# Substitutions in a minibinder against a GCN5-related N-acetyltransferase

The target was a GCN5-related N-acetyltransferase, possibly a single domain of it. The binding site comprised its N-terminal strand and the neighboring helical surface. All structures and binding effects described here were computed, and none was measured.

Target sequence: MQSDTLLVREAAENDLAAVLSLYTHLHDADEKADGRALERAWREILADPRTRLFLLEYEGVPVSSCVLHILQNLTRGARPYGLIENVVTRREFRNRGFGTALLDHALGHAWRQNCYKVMLLTGRSEQNVFRLYEKAGFVRGAKEGLIAYPPQ

Starting minibinder, 92 residues: NLLIEALDEFKKYFKLVLSEKEAEEYIKKKKEQVRKNPKALEKEPAPFYIGGKKIKKEANRFVAKKGNKEITVDLSFEGDKVRALTLVERLN

Predicted complex (target, then binder):
């Protein structure tokens, strides 16, 4: 019997190395963090009931990840909303639908949590990145994105 | 029976939520259901696709819960190939 398997799950305590390995595929070189800072942030992420770090495994190998933040809210009938960050798929596994599958699960989870919307911001301008998000059901241009950085 | 073979193959995913004994009992019960009515769980697979589209048919869906977790394993067959989509979700 031939098989082809996908597993979507939340990250667990022993997944830090796999998640960090995926993050090397996220952008240009990232600022390195102190190992203690990474371990503390990891534990805080796993302990936070409003932070969901999702992993997608293909044939037992973690190949894609994203983070869903569920944000409490007092408008829209006190319905929460979601923010997705750190969407990444290993370079050698891109364009095989894994990013879309992961986003579909994250969105489905948000809807079951009664979120009235989910949003994300991307600094990427490549057409294939926009196609990824549009396939998952995101729409461009619904809002204006604004960013402030700390003073120099 | 491909479905019975698939249930044995994918027992490891049910163990993400169930204990070893619980997974064995779950699989045993599902196999008995398949043997008793082999066509009840078997359908020609709809295309399995990802990307904002709903799975059109849930022909061979197996769901188990324990505590605050639910696991869903959706199996589809295309010739002699089985496709599996497994979801583990935290319930609140």
């Amino acid at each position: 019997m031939q098989s082809d398997t996908l597993l979507v799950r939340e990250a667990a305590e022993n997944d830090l190395a796999a998640v960090l390995s995926l993050y090397t595929h996220l952008h240009d070189a990232d600022e390195k963090a102190d190992g203690r800072a990474l371990e503390r942030a990891w534990r805080e992420i796993l302990a936070d009931p409003r932070t969901r770090l999702f992993l997608l495994e293909y044939e037992g190998v973690p190949v894609s990840s994203c983070v869903l933040h569920i944000l409490q809210n007092l408008t829209r009938g006190a319905r929460p909303y979601g923010l997705i960050e750190n969407v990444v798929t290993r370079r050698e596994f891109r364009n095989r639908g894994f990013g879309t599958a992961l986003l579909d699960h994250a969105l489905g989870h948000a809807w079951r949590q009664n979120c009235y919307k989910v949003m994300l911001l991307t600094g990427r301008s490549e057409q294939n990145v926009f196609r990824l998000y549009e396939k998952a059901g995101f729409v461009r241009g619904a809002k204006e994105g604004l960013i402030a950085y700390p003073p120099q | 029976n491909l479905l019975i073979e698939a249930l044995d193959e994918f027992k490891k995913y049910f163990k993400l939520v169930l204990s070893e004994k619980e997974a064995e009992e779950y699989i045993k019960k599902k196999k008995e259901q398949v043997r008793k009515n082999p066509k009840a769980l078997e359908k020609e697979p709809a295309p399995f696709y990802i990307g904002g589209k709903k799975i059109k048919k849930e022909a061979n869906r197996f769901v188990a819960k324990k505590g605050n977790k639910e696991i869903t394993v959706d199996l589809s067959f295309e010739g002699d190939k089985v496709r599996a989509l497994t979801l583990v979700e935290r319930l609140n």

In the starting model, binder strand 4 paired through backbone hydrogen bonds with target Q2, D4, L6 and V8, while binder helix 1 lay over target M1, T5 and L7. Each step was compared with the template, the best design up to that point. Substituted positions always belong to the binder.

## Step 1: L to I at position 2, D to L at position 80

L2 in helix 1 grazed target M1, and the loop residue D80 lay loosely against target M1 and Q2. The pair was computed to be strongly unfavorable and was discarded. No reliable pose emerged, a result that such marginal contacts did not explain.

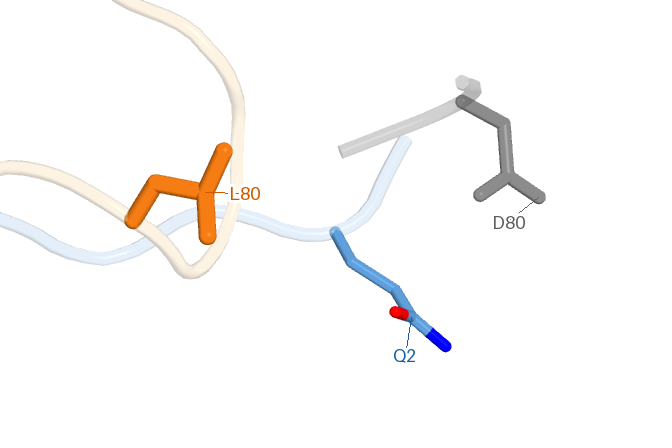
D to L at position 80 near target Q2, with the variant overlaid on the template's pose (old side chain gray, new orange, target residues blue). In every panel, a dashed line is a polar contact in that particular model; the text counts only contacts that most of the models share.

## Step 2: F to L at position 10, V to G at position 88

F10 in helix 1 packed against target T5, and V88 in strand 4 shared backbone hydrogen bonding with target V8. The modelled interface deteriorated sharply, leaving the template unchanged. The variant could not be placed with confidence. Glycine favors strands much less than valine and may have loosened the pairing, although the smaller side chain at position 10 could also have contributed.

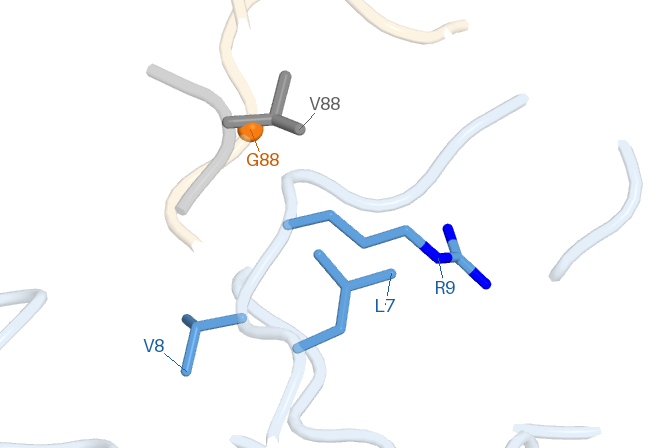
V to G at position 88, with target L7, V8 and R9.

## Step 3: L to M at position 85, E to V at position 89

Within strand 4, L85 rested on target L6, while E89 hydrogen-bonded to target H109 and formed a salt bridge with target R112. These substitutions were predicted to be very harmful and were dropped. No dependable pose was found. Valine can make neither polar interaction, a plausible cause that could not be separated from the methionine's effect.

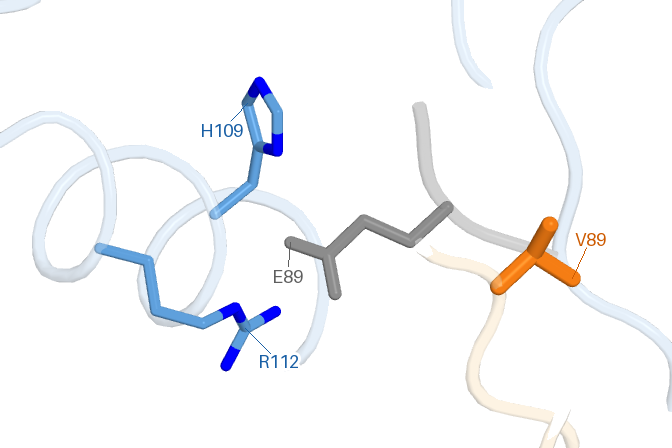
E to V at position 89, overlaid on the template's pose, with target H109 and R112.

## Step 4: L to Q at position 16, E to R at position 89

L16 in helix 1 packed against target L7, and E89 engaged target H109 and R112. The changes were predicted to destabilize the complex greatly, so the template stood. The pose became uncertain, perhaps because a nonpolar contact turned polar while a positive charge was introduced beside target R112.

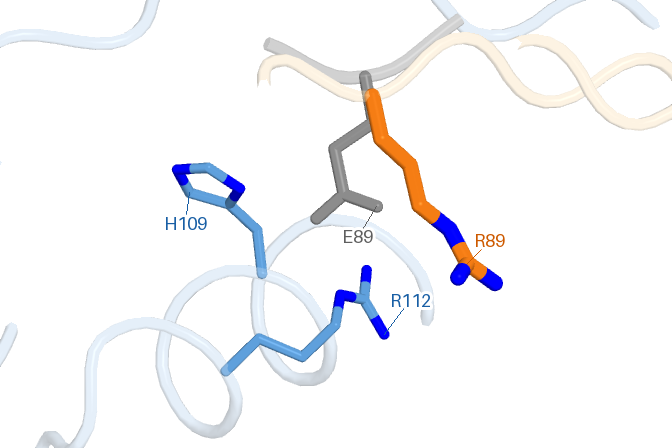
E to R at position 89, overlaid on the template's pose, with target H109 and R112.

## Step 5: L to W at position 16, G to L at position 51, E to F at position 89

L16 touched target L7, the loop residue G51 had no stable partner, and E89 bridged target H109 and R112. Predicted to be highly deleterious, the combination was set aside. It gave no trustworthy pose. Added bulk or the loss of the carboxylate could each have been responsible.

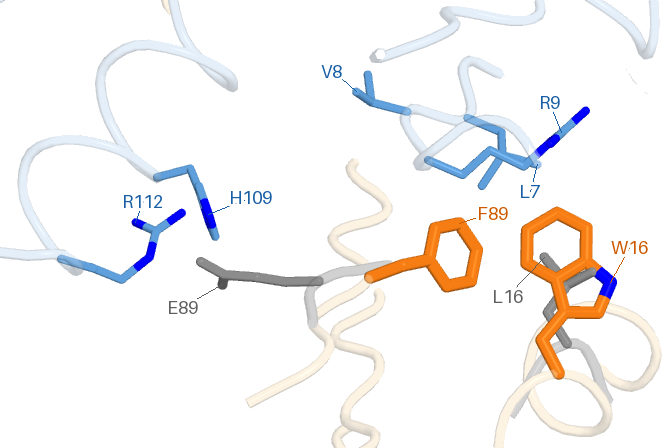
E to F at position 89 and L to W at position 16, overlaid on the template's pose, with target L7, V8, R9, H109 and R112.

## Step 6: A to S at position 6, Y to M at position 13, R to Y at position 90

In helix 1, A6 contacted target M1, and Y13 hydrogen-bonded to target T5 and packed against target L7. R90 in strand 4 formed a salt bridge with target E10 but lay against the like-charged target R52. The set was computed to be very unfavorable and was not kept. Its placement was unresolved, possibly because the side-chain hydrogen bond and salt bridge were removed together.

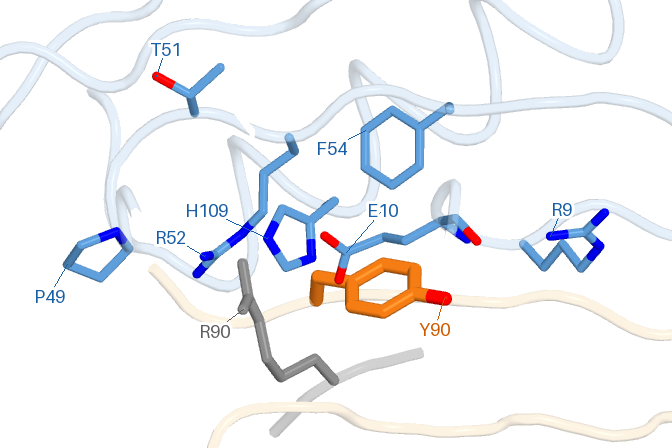
R to Y at position 90, overlaid on the template's pose, with target residues including E10, R52 and H109.

## Step 7: A to M at position 84, T to I at position 86

In strand 4, A84 paired with the backbone of target D4 and L6 and touched target T5. T86 paired with target L6 and V8 and touched target L7. The modelled interface improved greatly, and this variant became the template.

M84 kept the alanine's contacts, while I86 preserved the pairing and packed against both target T5 and L7. Binder L2 settled onto target M1 and binder D80 gained backbone pairing with target Q2, although binder F10 left target T5. Isoleucine retains threonine's strand-favoring branching with more nonpolar surface, which probably suited this patch, but neither substitution was tested alone.

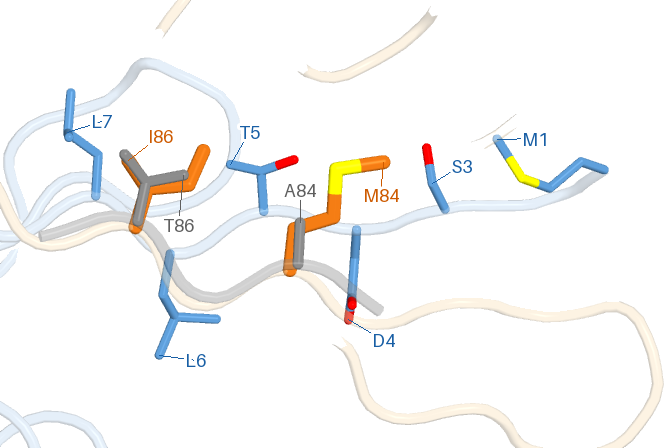
T to I at position 86 and A to M at position 84, with target M1 and S3 through L7.

## Step 8: L to F at position 87, E to R at position 89

L87 in strand 4 packed against target V8 and H105, and E89 bonded to target H109 and R112. This pair was predicted to be harmful and was rejected. F87 kept both contacts, but R89 lost the polar bonds and lay against target R112, suggesting charge repulsion. Binder D80, R83 and R90 also lost interactions.

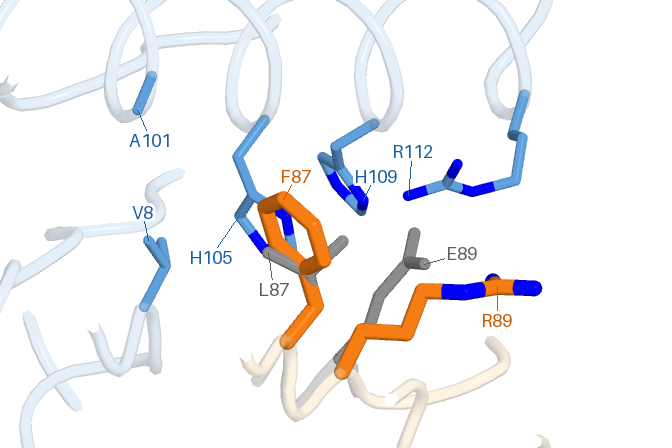
E to R at position 89 and L to F at position 87, with target V8, A101, H105, H109 and R112.

## Step 9: E to T at position 89, L to Y at position 91, N to E at position 92

E89 held target H109 and R112. In the terminal loop, L91 made a backbone hydrogen bond to target Q113, and N92 brushed target R52. The substitutions were predicted to destabilize the complex and were not retained. T89 only skimmed target H105 and R112, Y91 packed on target R112, and E92 grazed target R52 and Q113. The new packing apparently could not replace the lost polar bonds.

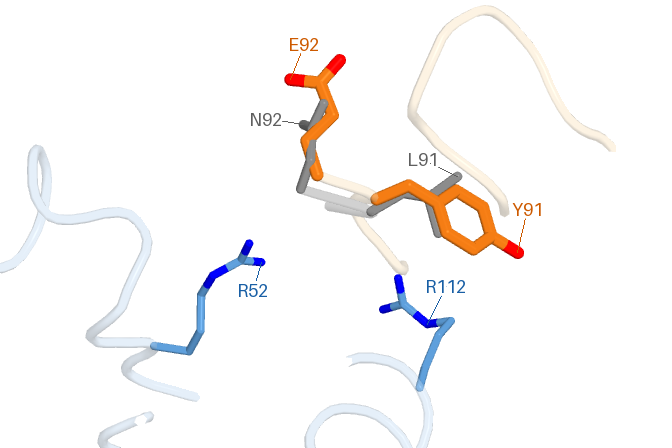
N to E at position 92 and L to Y at position 91, with target R52 and R112.

## Step 10: E to L at position 89, R to Y at position 90

E89 bonded to target H109 and R112. R90 packed against target E10 and R52, forming a salt bridge with the former and a backbone hydrogen bond with the latter. The modelled interface deteriorated severely, and the template was kept. L89 made only glancing contacts, while Y90 packed on target E10 and made backbone hydrogen bonds to target E10 and R52. Losing both salt bridges at once was the likely cost.

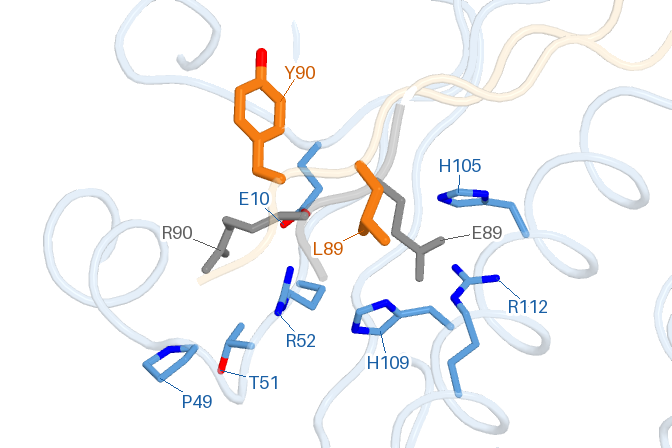
R to Y at position 90 and E to L at position 89, with target residues including E10, R52, H109 and R112.

## Step 11: G to E at position 51, L to I at position 87, N to D at position 92

In this template, G51 shared a backbone hydrogen bond with target K135, L87 contacted target V8 and H105, and N92 grazed target R52. The trio was computed to be unfavorable and was discarded. D92 gained a salt bridge with target R52, but E51 had no steady partner and I87 kept only target H105. The lost contacts may have outweighed the new charge pair.

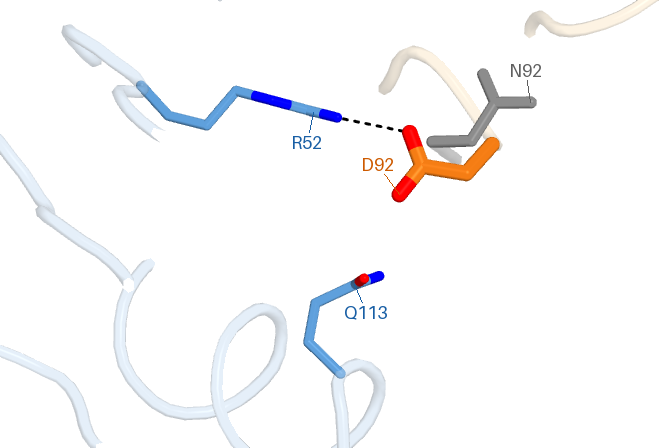
N to D at position 92, with target R52 and Q113.

## Step 12: M to A at position 84, E to D at position 89, R to N at position 90

M84 paired with target D4 and L6 and touched target T5, E89 bonded to target H109 and R112, and R90 lay against target E10 and R52. These changes were predicted to be beneficial and were carried forward.

A84 maintained the pairing, suggesting that methionine was dispensable. D89 kept both polar bonds and packed against target H105 and H109, despite approaching the like-charged target E10. N90 gave up the salt bridge but retained the backbone hydrogen bond to target R52, without the repulsion. Binder E70 gained a salt bridge with target R112, and binder V88 a backbone hydrogen bond to target H105. The shorter side chains may have allowed a closer fit.

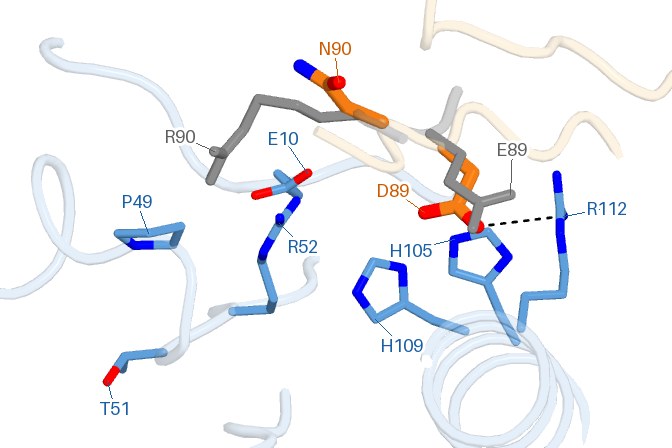
E to D at position 89 and R to N at position 90, with target residues including E10, R52, H105, H109 and R112.

## Step 13: L to M at position 16, G to E at position 51, R to N at position 83

L16 now only brushed target L7, and G51 had no stable contact. R83 in strand 4 formed a salt bridge with target D4 but sat near the like-charged target R96. The combination was predicted to stabilize the complex and became the template.

M16 packed against target L7 and R9, while E51 grazed target R96 and N83 grazed target D4. Binder Y49 gained contacts with target G97 and T100, and several helix 1 contacts shifted. Methionine's reach and the relief of repulsion near target R96 were both plausible contributors.

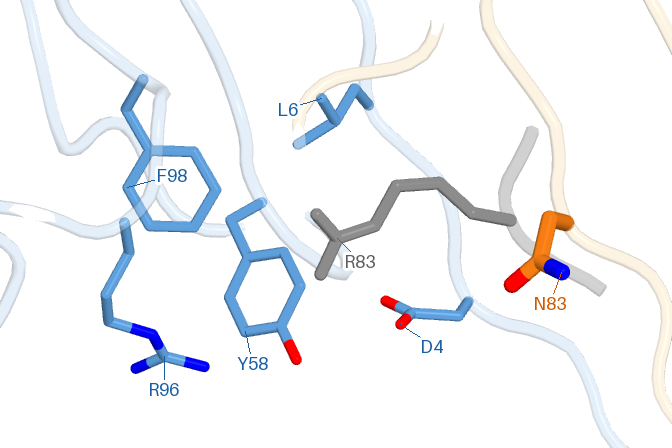
R to N at position 83, with target D4, L6, Y58, R96 and F98.

## Step 14: L to H at position 2, Y to F at position 49, L to H at position 87

L2 packed on target M1, and L87 on target V8 and H105. Y49 in strand 1 lay against target L6, G97, T100, A101 and D104, hydrogen-bonding to the last. The set was predicted to be strongly deleterious and was dropped. The binder adopted a different pose, in which H2 had no partner, F49 skimmed target L7, R9 and E57, and H87 hydrogen-bonded to target T5. Removing the hydroxyl and two nonpolar contacts probably undermined the original arrangement.

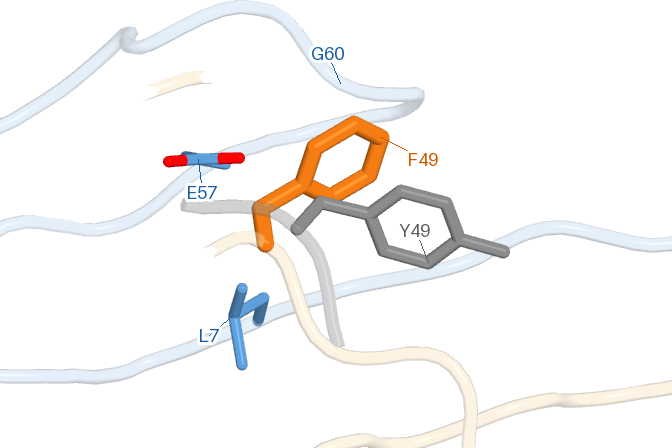
Y to F at position 49, with the template overlaid on the variant's pose and target L7, E57 and G60 drawn.

## Step 15: Y to M at position 49, N to Q at position 90

Y49 covered the patch around target A101 and D104, and N90 made a backbone hydrogen bond to target R52. The modelled interface deteriorated, so neither substitution was adopted. Q90 kept its bond, whereas M49 made no steady contact and binder K54 lost its salt bridge with target D104. This pointed to the missing tyrosine as the likelier cause.

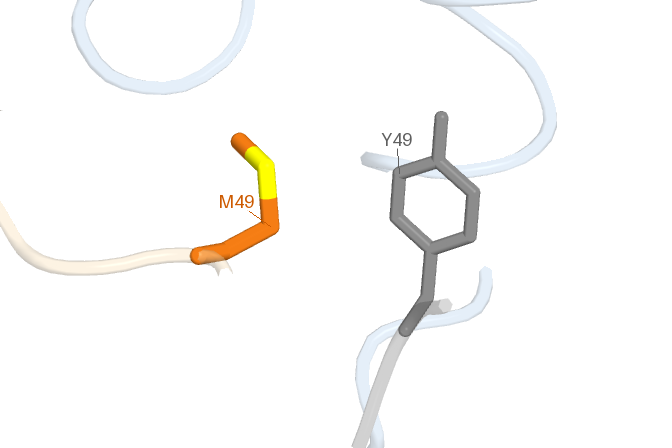
Y to M at position 49, with the template overlaid on the variant's pose and no target residue near enough to draw.

## Step 16: E to G at position 51, I to T at position 86, V to E at position 88

E51 grazed target R96. Besides their strand pairing, I86 packed against target T5 and L7, and V88 touched target R9 and made a backbone hydrogen bond to target H105. The variant was computed to be unfavorable and was set aside. E88 kept these contacts and added a hydrogen bond to the backbone of target E10. However, G51 had no partner, T86 lost target T5, and binder D89 stopped packing on target H109. The result was consistent with a preference for isoleucine at position 86, without isolating it.

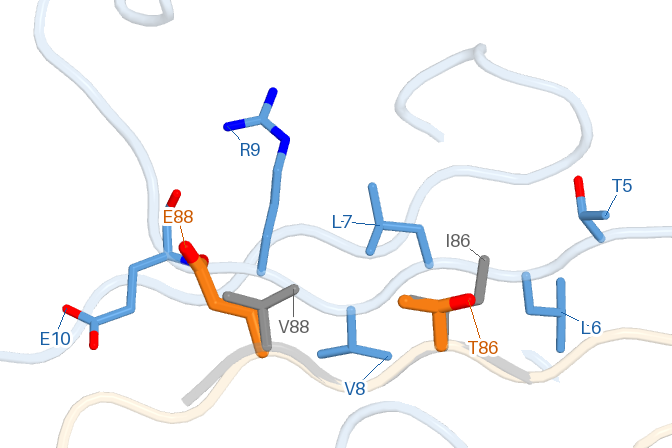
V to E at position 88 and I to T at position 86, with target T5 through E10.

## Step 17: E to K at position 5, V to L at position 73, L to Y at position 87

E5 in helix 1 touched target M1, V73 in strand 3 had no stable target contact, and L87 packed against target V8 and H105. The substitutions were predicted to be essentially neutral, and the template was retained. Each new residue reproduced its predecessor's contacts, with a few shifts elsewhere, suggesting that position 87 had room for an aromatic ring.

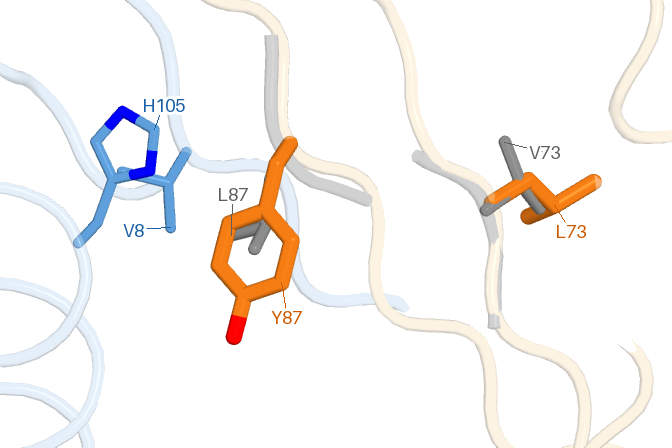
L to Y at position 87 and V to L at position 73, with target V8 and H105.

## Step 18: E to I at position 51, N to Q at position 90

E51 lay lightly against target R96, and N90 made a backbone hydrogen bond to target R52. The pair was predicted to be very harmful and was rejected. No confident placement remained. Because Q90 had kept its bond in step 15, a branched, nonpolar residue in the loop at position 51 was the likelier problem, though the contacts did not establish this.

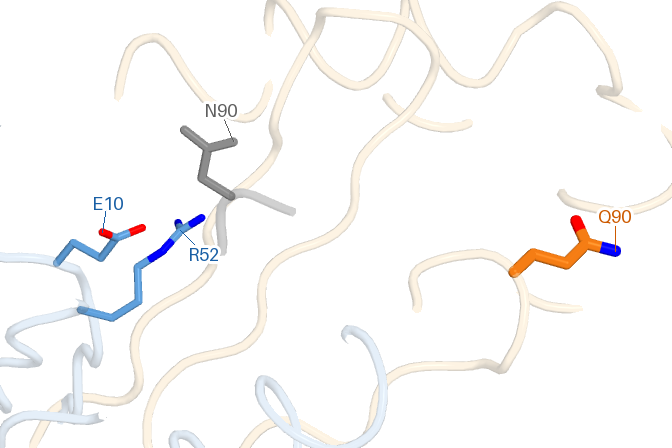
N to Q at position 90, overlaid on the template's pose, with target E10 and R52.

## The resulting design

The best design came from step 13. Its modelled interface was confident and greatly improved over the start, and it carried M16, E51, N83, I86, D89 and N90.

Final sequence: NLLIEALDEFKKYFKMVLSEKEAEEYIKKKKEQVRKNPKALEKEPAPFYIEGKKIKKEANRFVAKKGNKEITVDLSFEGDKVNALILVDNLN

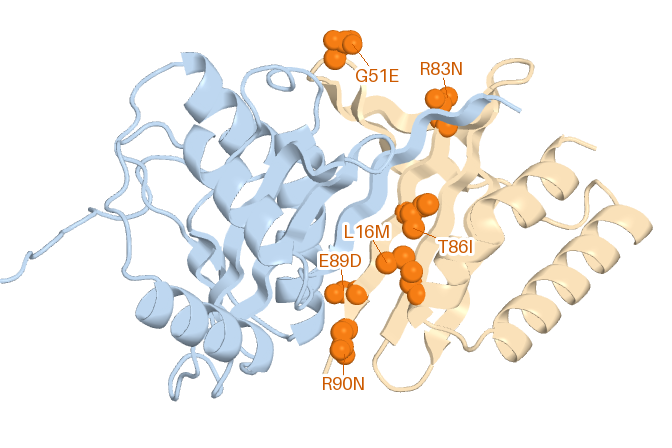
The final complex, with the target pale blue, the binder pale orange and side chains that differ from the start as orange spheres.

## What the predictions favored at this target

The predictions favored a binder strand paired with target Q2 through V8 by way of positions 82, 84, 86 and 88. Alanine sufficed at 84, while branched, nonpolar residues suited 86 and 88. Leucine or tyrosine at 87 covered target V8 and H105, and helix 1 added packing over target M1, T5, L7 and R9, with methionine at 16.

On the helical surface, the models favored a carboxylate at binder position 89 facing target H109 and R112, since every non-acidic replacement belonged to an unfavorable variant. They also favored tyrosine at 49, packing near target A101 and hydrogen-bonding to target D104. Neutral asparagines at 83 and 90 avoided placing positive charge beside target R96 and R52.

The predictions argued against glycine in the pairing strand, arginine opposite target R112, and bulky nonpolar residues at loop position 51. Because substitutions were always made in groups, each of these preferences remained an inference.